Student: How does a small binder grip a surface made largely of prolines, glycines, aliphatic side chains and scattered polar groups? That is the problem at this site on ribosomal protein eS6 from Pyrobaculum calidifontis.

Target: MPTFKLVLSDPLSGKARQFEIKDPLAQRFVGLRIGEEIDGTVLKELIELPKGVKIRITGGSGVEGAPMHPGVPGPVKRYILADGPPGYRPRKRGMRKKKLVRGDTITDSIVQINAVLVYPEGYSGPPAIPLGAKELEKLKGGKTEEAAASQ

Starting minibinder: GGEEIEWDVPVKELDNLSKEELLEALRKQAKYPNPDLGLYALSYVVEKGKITKEEFEEIMDLMPDKNYSYYSQKAREYLKENQ

Here is the predicted structure of the unmutated complex.
Amino acid sequence: MPTFKLVLSDPLSGKARQFEIKDPLAQRFVGLRIGEEIDGTVLKELIELPKGVKIRITGGSGVEGAPMHPGVPGPVKRYILADGPPGYRPRKRGMRKKKLVRGDTITDSIVQINAVLVYPEGYSGPPAIPLGAKELEKLKGGKTEEAAASQ
Amino acid sequence: GGEEIEWDVPVKELDNLSKEELLEALRKQAKYPNPDLGLYALSYVVEKGKITKEEFEEIMDLMPDKNYSYYSQKAREYLKENQ
Repeated sequence: MPTFKLVLSDPLSGKARQFEIKDPLAQRFVGLRIGEEIDGTVLKELIELPKGVKIRITGGSGVEGAPMHPGVPGPVKRYILADGPPGYRPRKRGMRKKKLVRGDTITDSIVQINAVLVYPEGYSGPPAIPLGAKELEKLKGGKTEEAAASQ
Repeated sequence: GGEEIEWDVPVKELDNLSKEELLEALRKQAKYPNPDLGLYALSYVVEKGKITKEEFEEIMDLMPDKNYSYYSQKAREYLKENQ
């Protein structure tokens, strides 16, 4: 049974929030690919999102630390020859390194999922993850509220 | 931990920055542990023609090696097709 750390980023506010994703919600993420969008209502138990907001999968990493690569199709793990980002920073120009990556598809062996909020066209409301949120500071100041995001 | 400000300029306000200000903001963002917002911003400005391929790669070189993203791939594909 997978458990994921979801890192959800909001481009309207410039803020991100982390969630622990467990059954049965975790099953909604298995099989999704980098670039796919899902309805924001799947997270309703964790965060209140405005109507029409979607979540785009942008990346992730596996239990062994290998990053998911958007250019590698399928639920695979393989080595690639890397000559720069993503996945490798050569110390000298032209150097390559064999790097272990995962494909673009979420599997049970993924431990972190990165995602970005996608707002509907013409959205004019507040960001779902507010900038400088005093509510988060209040939750962080209370022991029970600090644990609520991690459950 | 917790929710540090990883990017304190909303994406739409990037249009108002001079090139020097924009590049400095992108370099700062590239060093944050969560690169998704920086990569989103980078993809946005690449598609608006505000930075060159060389500037894009300079900023990508500042980022952690382990971070792949839909947005970095999107930006690279855009640059490849619009050279």

Tutor: It has to cover nonpolar patches while giving any buried polar groups a hydrogen-bond partner. All the structures and binding outcomes we discuss are computed, not measured.

Student: What does Pro64→Met + Asn67→Leu + Ser69→Ala do in the binder's loop? Pro64 grazes target Arg89, Asn67 target Pro86, and Ser69 target Thr58 and Pro70.

Tutor: That mutant is predicted to bind worse, so the start remains our reference, the best design so far. In a different pose, Met64 meets target Pro67 and His69, Leu67 meets Pro67, and Ala69 has no stable partner. Replacing proline may loosen the loop, but the effects cannot be separated.

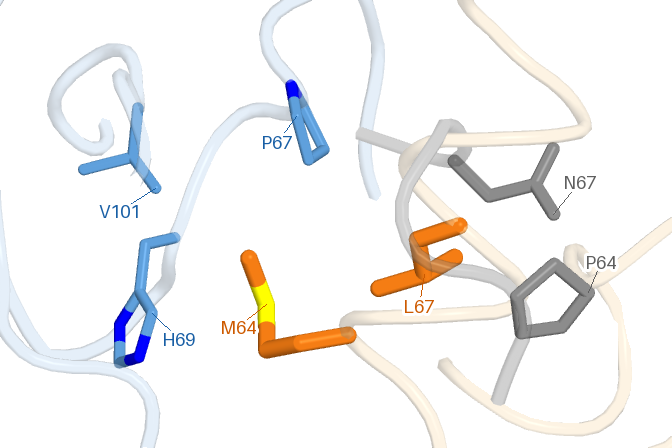
Pro64→Met + Asn67→Leu, with the old binder overlaid on the new pose, old side chains gray, new ones orange, and target Pro67, His69 and Val101 blue. The close-ups each come from a single predicted structure, whose polar contacts are dashed; the text counts only contacts that most of the models share.

Student: And Tyr68→Trp? This loop tyrosine lies against target Pro67, His69, Pro86, Gly87 and Val101, hydrogen-bonding to the Gly87 backbone.

Tutor: Predicted affinity hardly changes, so tyrosine stays. Tryptophan also reaches target Pro70 and Ile80, and bonds to His69 and the Pro86 backbone instead. Either aromatic ring seems adequate for this proline-rich patch.

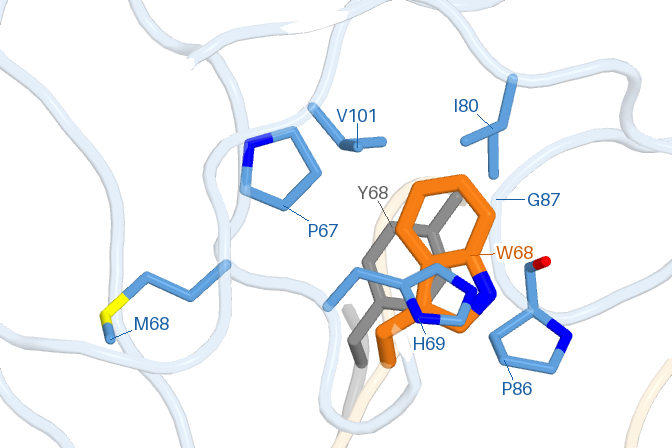
Tyr68→Trp among target residues including Pro67, His69, Ile80 and Pro86.

Student: What about Asp8→His + Ser69→Asn + Tyr78→Phe? Loop Asp8 and helical Tyr78 lack lasting target contacts, while Ser69 has its light touch.

Tutor: This comes out far ahead in the prediction and becomes the reference. His8 rests on target Gly14, Asn69 still only brushes Thr58 and Pro70, and Phe78 has no partner. As the pose shifts, binder Trp7 gains target Glu135 and binder Tyr68 loses target Pro86. This mutant alone cannot assign the credit.

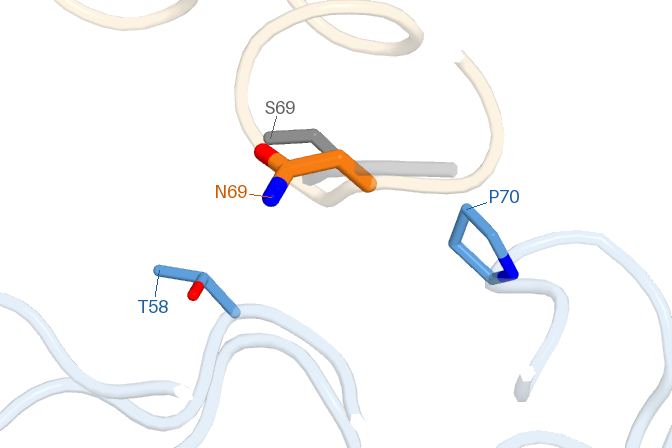
Ser69→Asn beside target Thr58 and Pro70.

Student: Helical Asp36 hydrogen-bonds to target Thr58 and touches Val116. How does Asp36→Glu fare?

Tutor: It is predicted to be tolerated, without gain, and is not kept. Glutamate preserves both contacts and reaches target Ser9, but hydrogen bonds from binder Asn34 to Ser9 and binder Tyr70 to target Arg56 disappear. The longer acid may simply trade interactions.

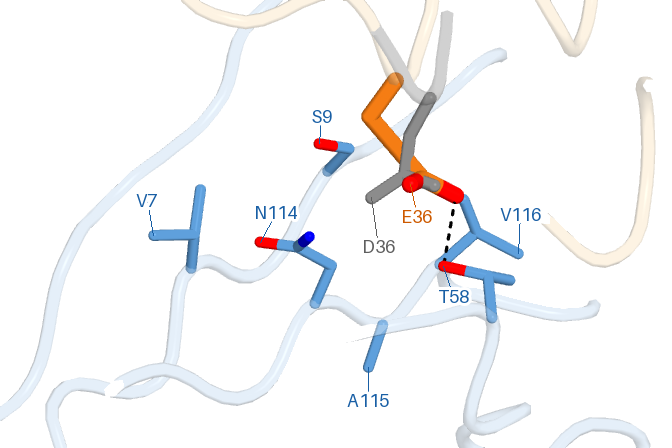
Asp36→Glu with target residues including Ser9, Thr58 and Val116.

Student: Suppose His8→Asp reverses the mutation that sits against target Gly14?

Tutor: Predicted affinity decreases, so His8 stays and probably contributes to the earlier gain. Aspartate also touches Gly14, so that contact does not explain the difference. The pose shifts, and binder Tyr70 loses its bond to target Arg56. Histidine may help position the binder.

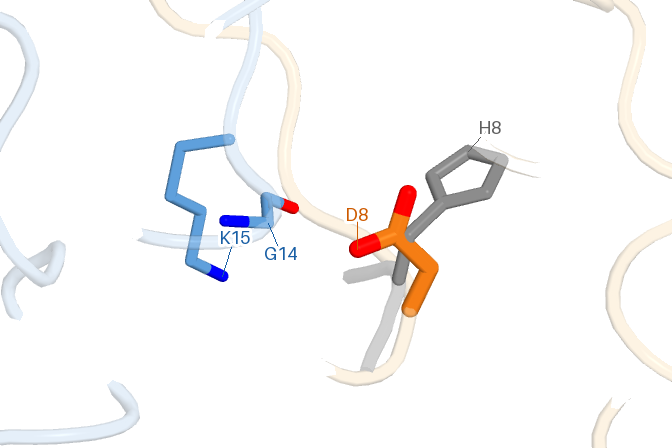
His8→Asp beside target Gly14 and Lys15.

Student: What happens with Glu3→Asp + Tyr68→Val + Tyr71→Thr? Loop Glu3 has no regular partner, Tyr68 now contacts target Pro67, His69, Ile80 and Lys99, and helical Tyr71 covers target Thr58 and Val116.

Tutor: The combination is predicted to be severely damaging and is dropped. The binder cannot be placed reliably, so its new contacts are unknown. Small branched side chains probably cannot cover what the rings do, though no single mutation can be blamed.

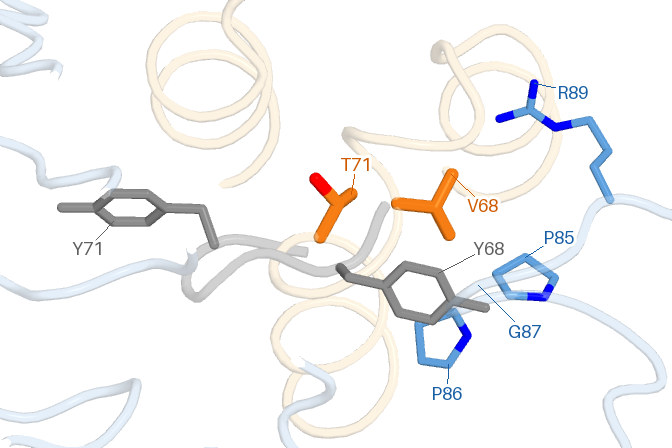
Tyr68→Val + Tyr71→Thr, with the old binder overlaid on the new pose and target Pro85, Pro86, Gly87 and Arg89 drawn.

Student: And Trp7→Asp? This loop tryptophan bonds to the backbone of target Ser13 and lies against Leu131, Glu135, Lys138 and Leu139.

Tutor: The mutant is predicted to bind better and becomes the reference. Asp7 holds no persistent target contact, so the contacts do not explain the gain. Perhaps accommodating the bulky ring costs more than it returns.

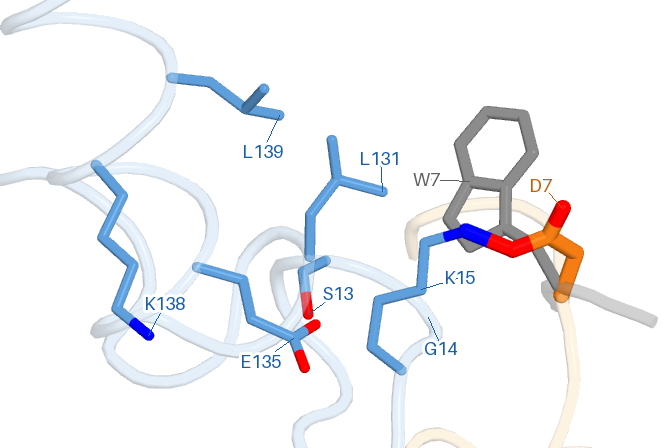
Trp7→Asp with target residues including Ser13, Leu131, Glu135 and Leu139.

Student: Helical Leu39 has no stable target partner. What does Leu39→Ala do?

Tutor: The prediction comes out level, and leucine stays. Alanine has no partner either, although a shifted pose brings binder Pro35 against target Val7 and Asn114. The interface apparently does not depend on this leucine.

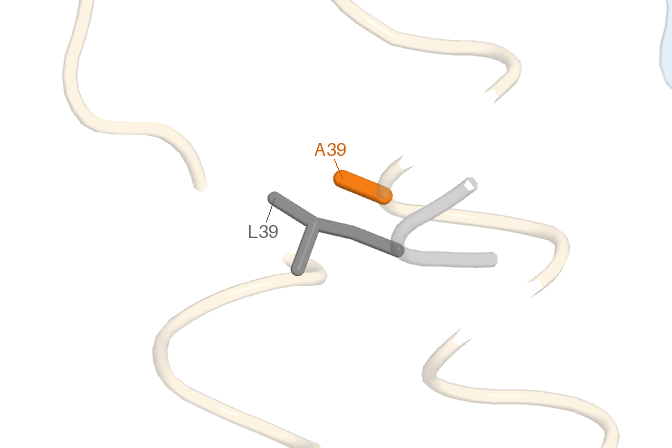
Leu39→Ala, with no target residue close enough to draw.

Student: How about Lys80→Glu, at another helical position without lasting target contact?

Tutor: Predicted affinity is about the same, so the reference stands. The pose shifts, but Glu80 stays off the interface, which may be why reversing the charge matters little.

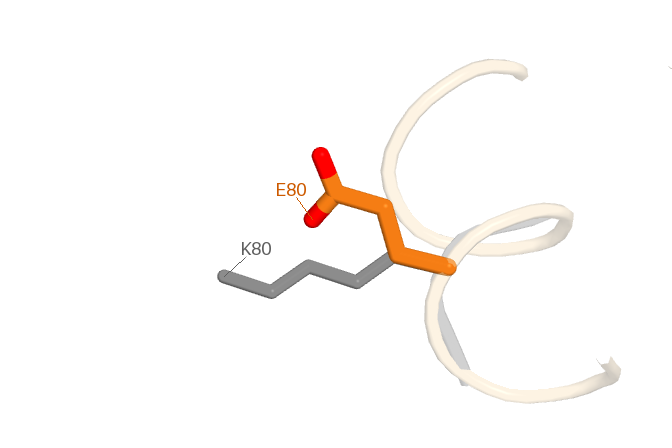
Lys80→Glu, with the old binder overlaid on the new pose and no target residue nearby.

Student: Consider Asp7→Phe + Asp36→Ser + Tyr70→His. Asp7 is free, and Asp36 contacts target Thr58 and Val116. Helical Tyr70 lies across target Ile34, Gly35, Arg56 and Thr58, bonding to Arg56 and, backbone to backbone, to Thr58.

Tutor: It comes out behind in the prediction and is discarded. In a shifted pose, Phe7 reaches target Leu139 and Glu146. Ser36 and His70 keep their bonds to Thr58, but serine loses the Val116 packing and histidine the Arg56 bond. Those losses may matter, as may restoring a ring at binder position 7.

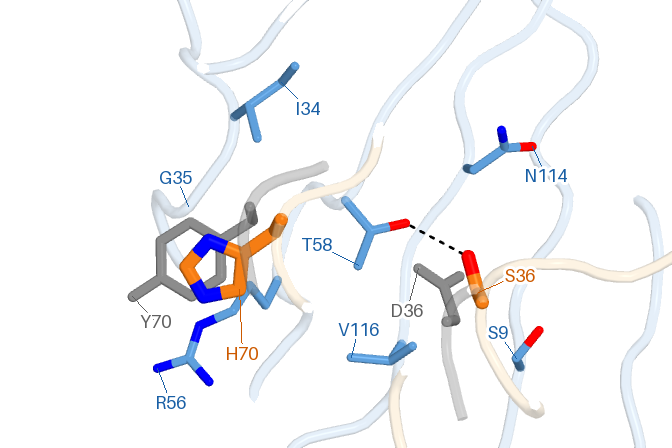
Tyr70→His + Asp36→Ser with target residues including Ile34, Arg56, Thr58 and Val116.

Student: Glu4, in the binder's opening loop, has no consistent target contact. What about Glu4→Leu?

Tutor: It is predicted to bind about equally well and is not adopted. Leucine finds no partner either, so its hydrophobicity seems to go unused.

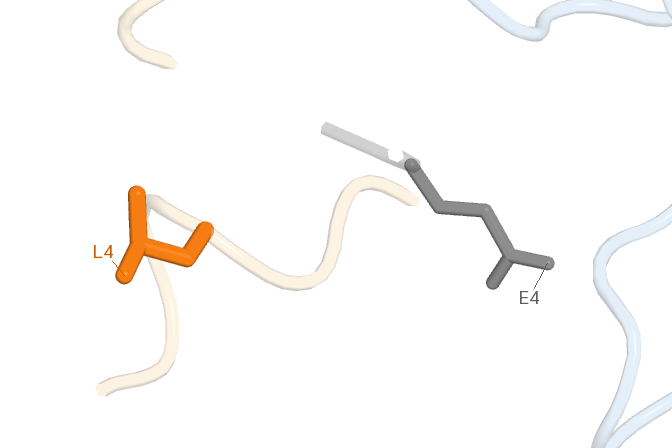
Glu4→Leu, with the old binder overlaid on the new pose and no target residue nearby.

Student: And Glu4→His, at the same unengaged position?

Tutor: Predicted affinity increases slightly, making this the reference. His4 has no lasting contact to explain that. Removing the negative charge seems insufficient, since leucine does so too.

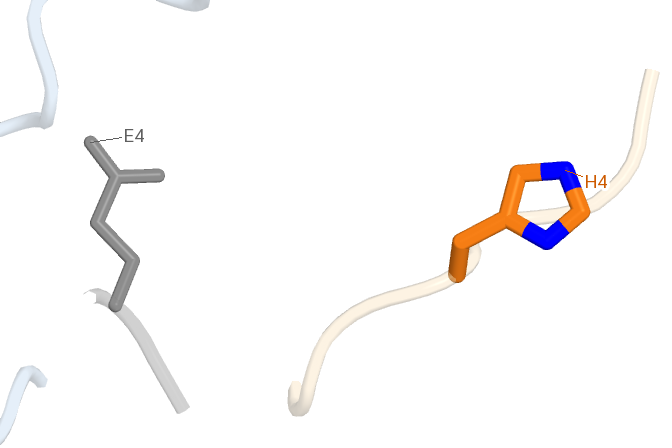
Glu4→His, with the old binder overlaid on the new pose and no target residue in range.

Student: Helical Glu57 also lacks a regular target partner. How does Glu57→Trp compare?

Tutor: It ties in the prediction, so glutamate stays. Tryptophan just grazes target Pro85. Binder Met60 also gains Pro85, while binder Tyr70 loses its bond to target Arg56, so gains and losses may cancel.

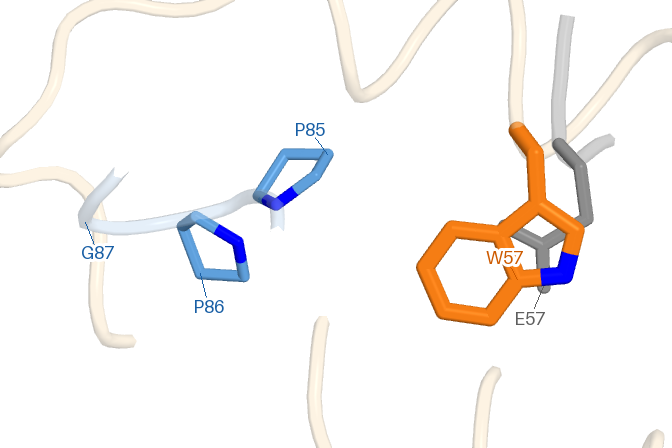
Glu57→Trp near target Pro85, Pro86 and Gly87.

Student: What if that glutamate takes a different ring, with Glu57→Tyr?

Tutor: Predicted binding is essentially unchanged, as is the reference. Tyrosine does settle against target Pro85, but binder Tyr70 again loses its Arg56 bond. Aromatic rings often suit proline, yet neither brings a net benefit here.

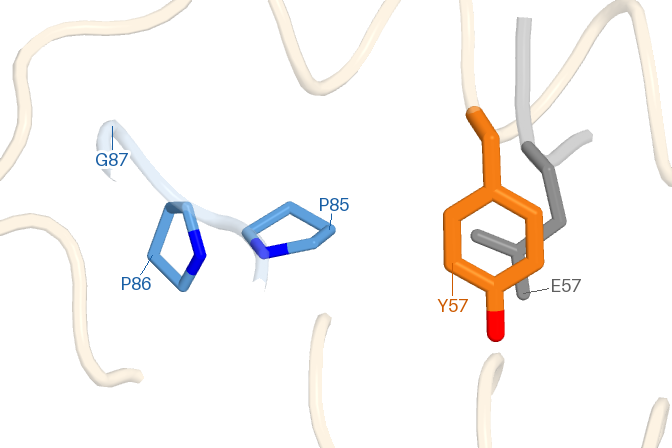
Glu57→Tyr near target Pro85, Pro86 and Gly87.

Student: And Asn67→Phe? In this reference, the loop asparagine has no stable target contact.

Tutor: It is predicted to be tolerated but no better, and is left out. Phe67 finds no partner. Binder Asp36 gains a bond to target Asn114, perhaps offset by binder Tyr68 leaving target Pro67 and Lys99.

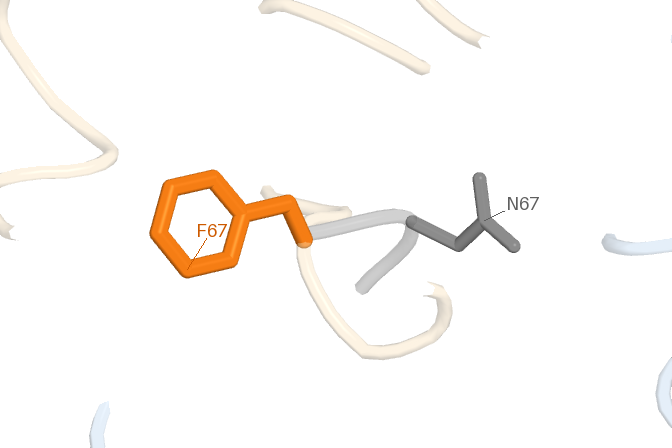
Asn67→Phe, with the old binder overlaid on the new pose and no target residue nearby.

Student: Loop Asn69 lightly touches target Thr58 and Pro70. What does Asn69→Asp do?

Tutor: That comes out slightly behind in the prediction, so asparagine stays. Asp69 presses against Thr58, but the pose shifts and binder Asp36 loses its hold on target Thr58 and Val116. Two carboxylates near one threonine may repel each other.

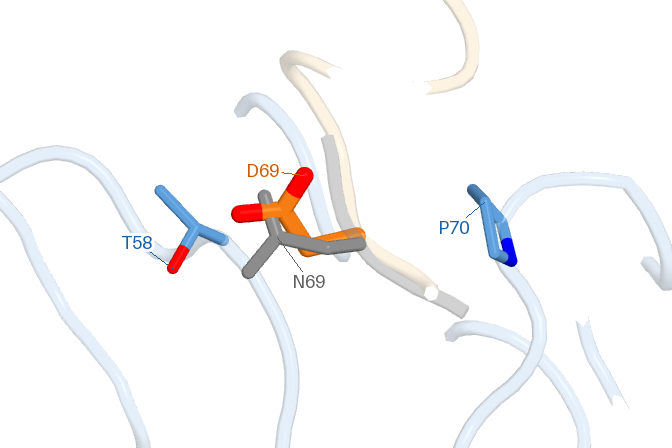
Asn69→Asp beside target Thr58 and Pro70.

Student: Which design is best overall?

Tutor: The one carrying Glu4→His + Trp7→Asp + Asp8→His + Ser69→Asn + Tyr78→Phe. It is predicted to bind far better than the start, with a confidently modelled interface.

Final design: GGEHIEDHVPVKELDNLSKEELLEALRKQAKYPNPDLGLYALSYVVEKGKITKEEFEEIMDLMPDKNYNYYSQKAREFLKENQ

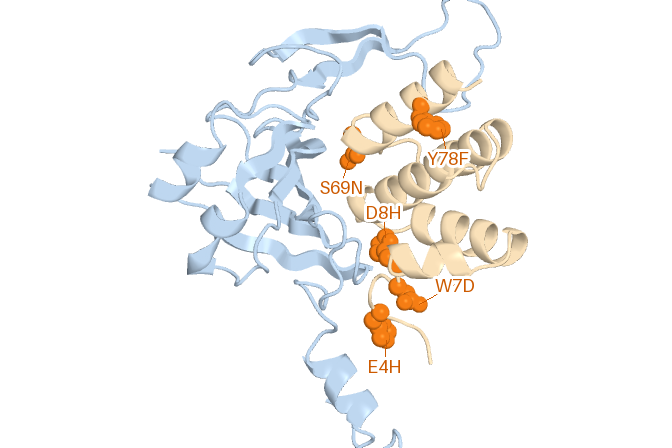
The final complex, with the target pale blue, the binder pale orange and side chains that differ from the start as orange spheres.

Student: So what does this target want from a binder?

Tutor: The predictions favor aromatic cover with well-placed hydrogen bonds. Binder Tyr68, for which tryptophan can substitute, covers target Pro67, His69 and Lys99. Binder Tyr70 spans target Ile34, Gly35, Arg56 and Thr58, while binder Tyr71 and Tyr40 share target Val116. An acid at binder position 36, either Asp or Glu, bonds to target Thr58. Binder Val11, Asn34 and Leu37 engage the target stretch from Ser9 to Lys15, though no mutant tests them.

At the binder's edges, the predictions prefer histidine to aspartate at 8, aspartate to tryptophan at 7 and, slightly, histidine at 4 and neutral asparagine to aspartate at 69. On the evidence of combined mutations, they discourage shrinking Tyr68 with Tyr71, or Asp36 with Tyr70. They give no reason to add peripheral hydrophobic bulk merely to touch more of the target.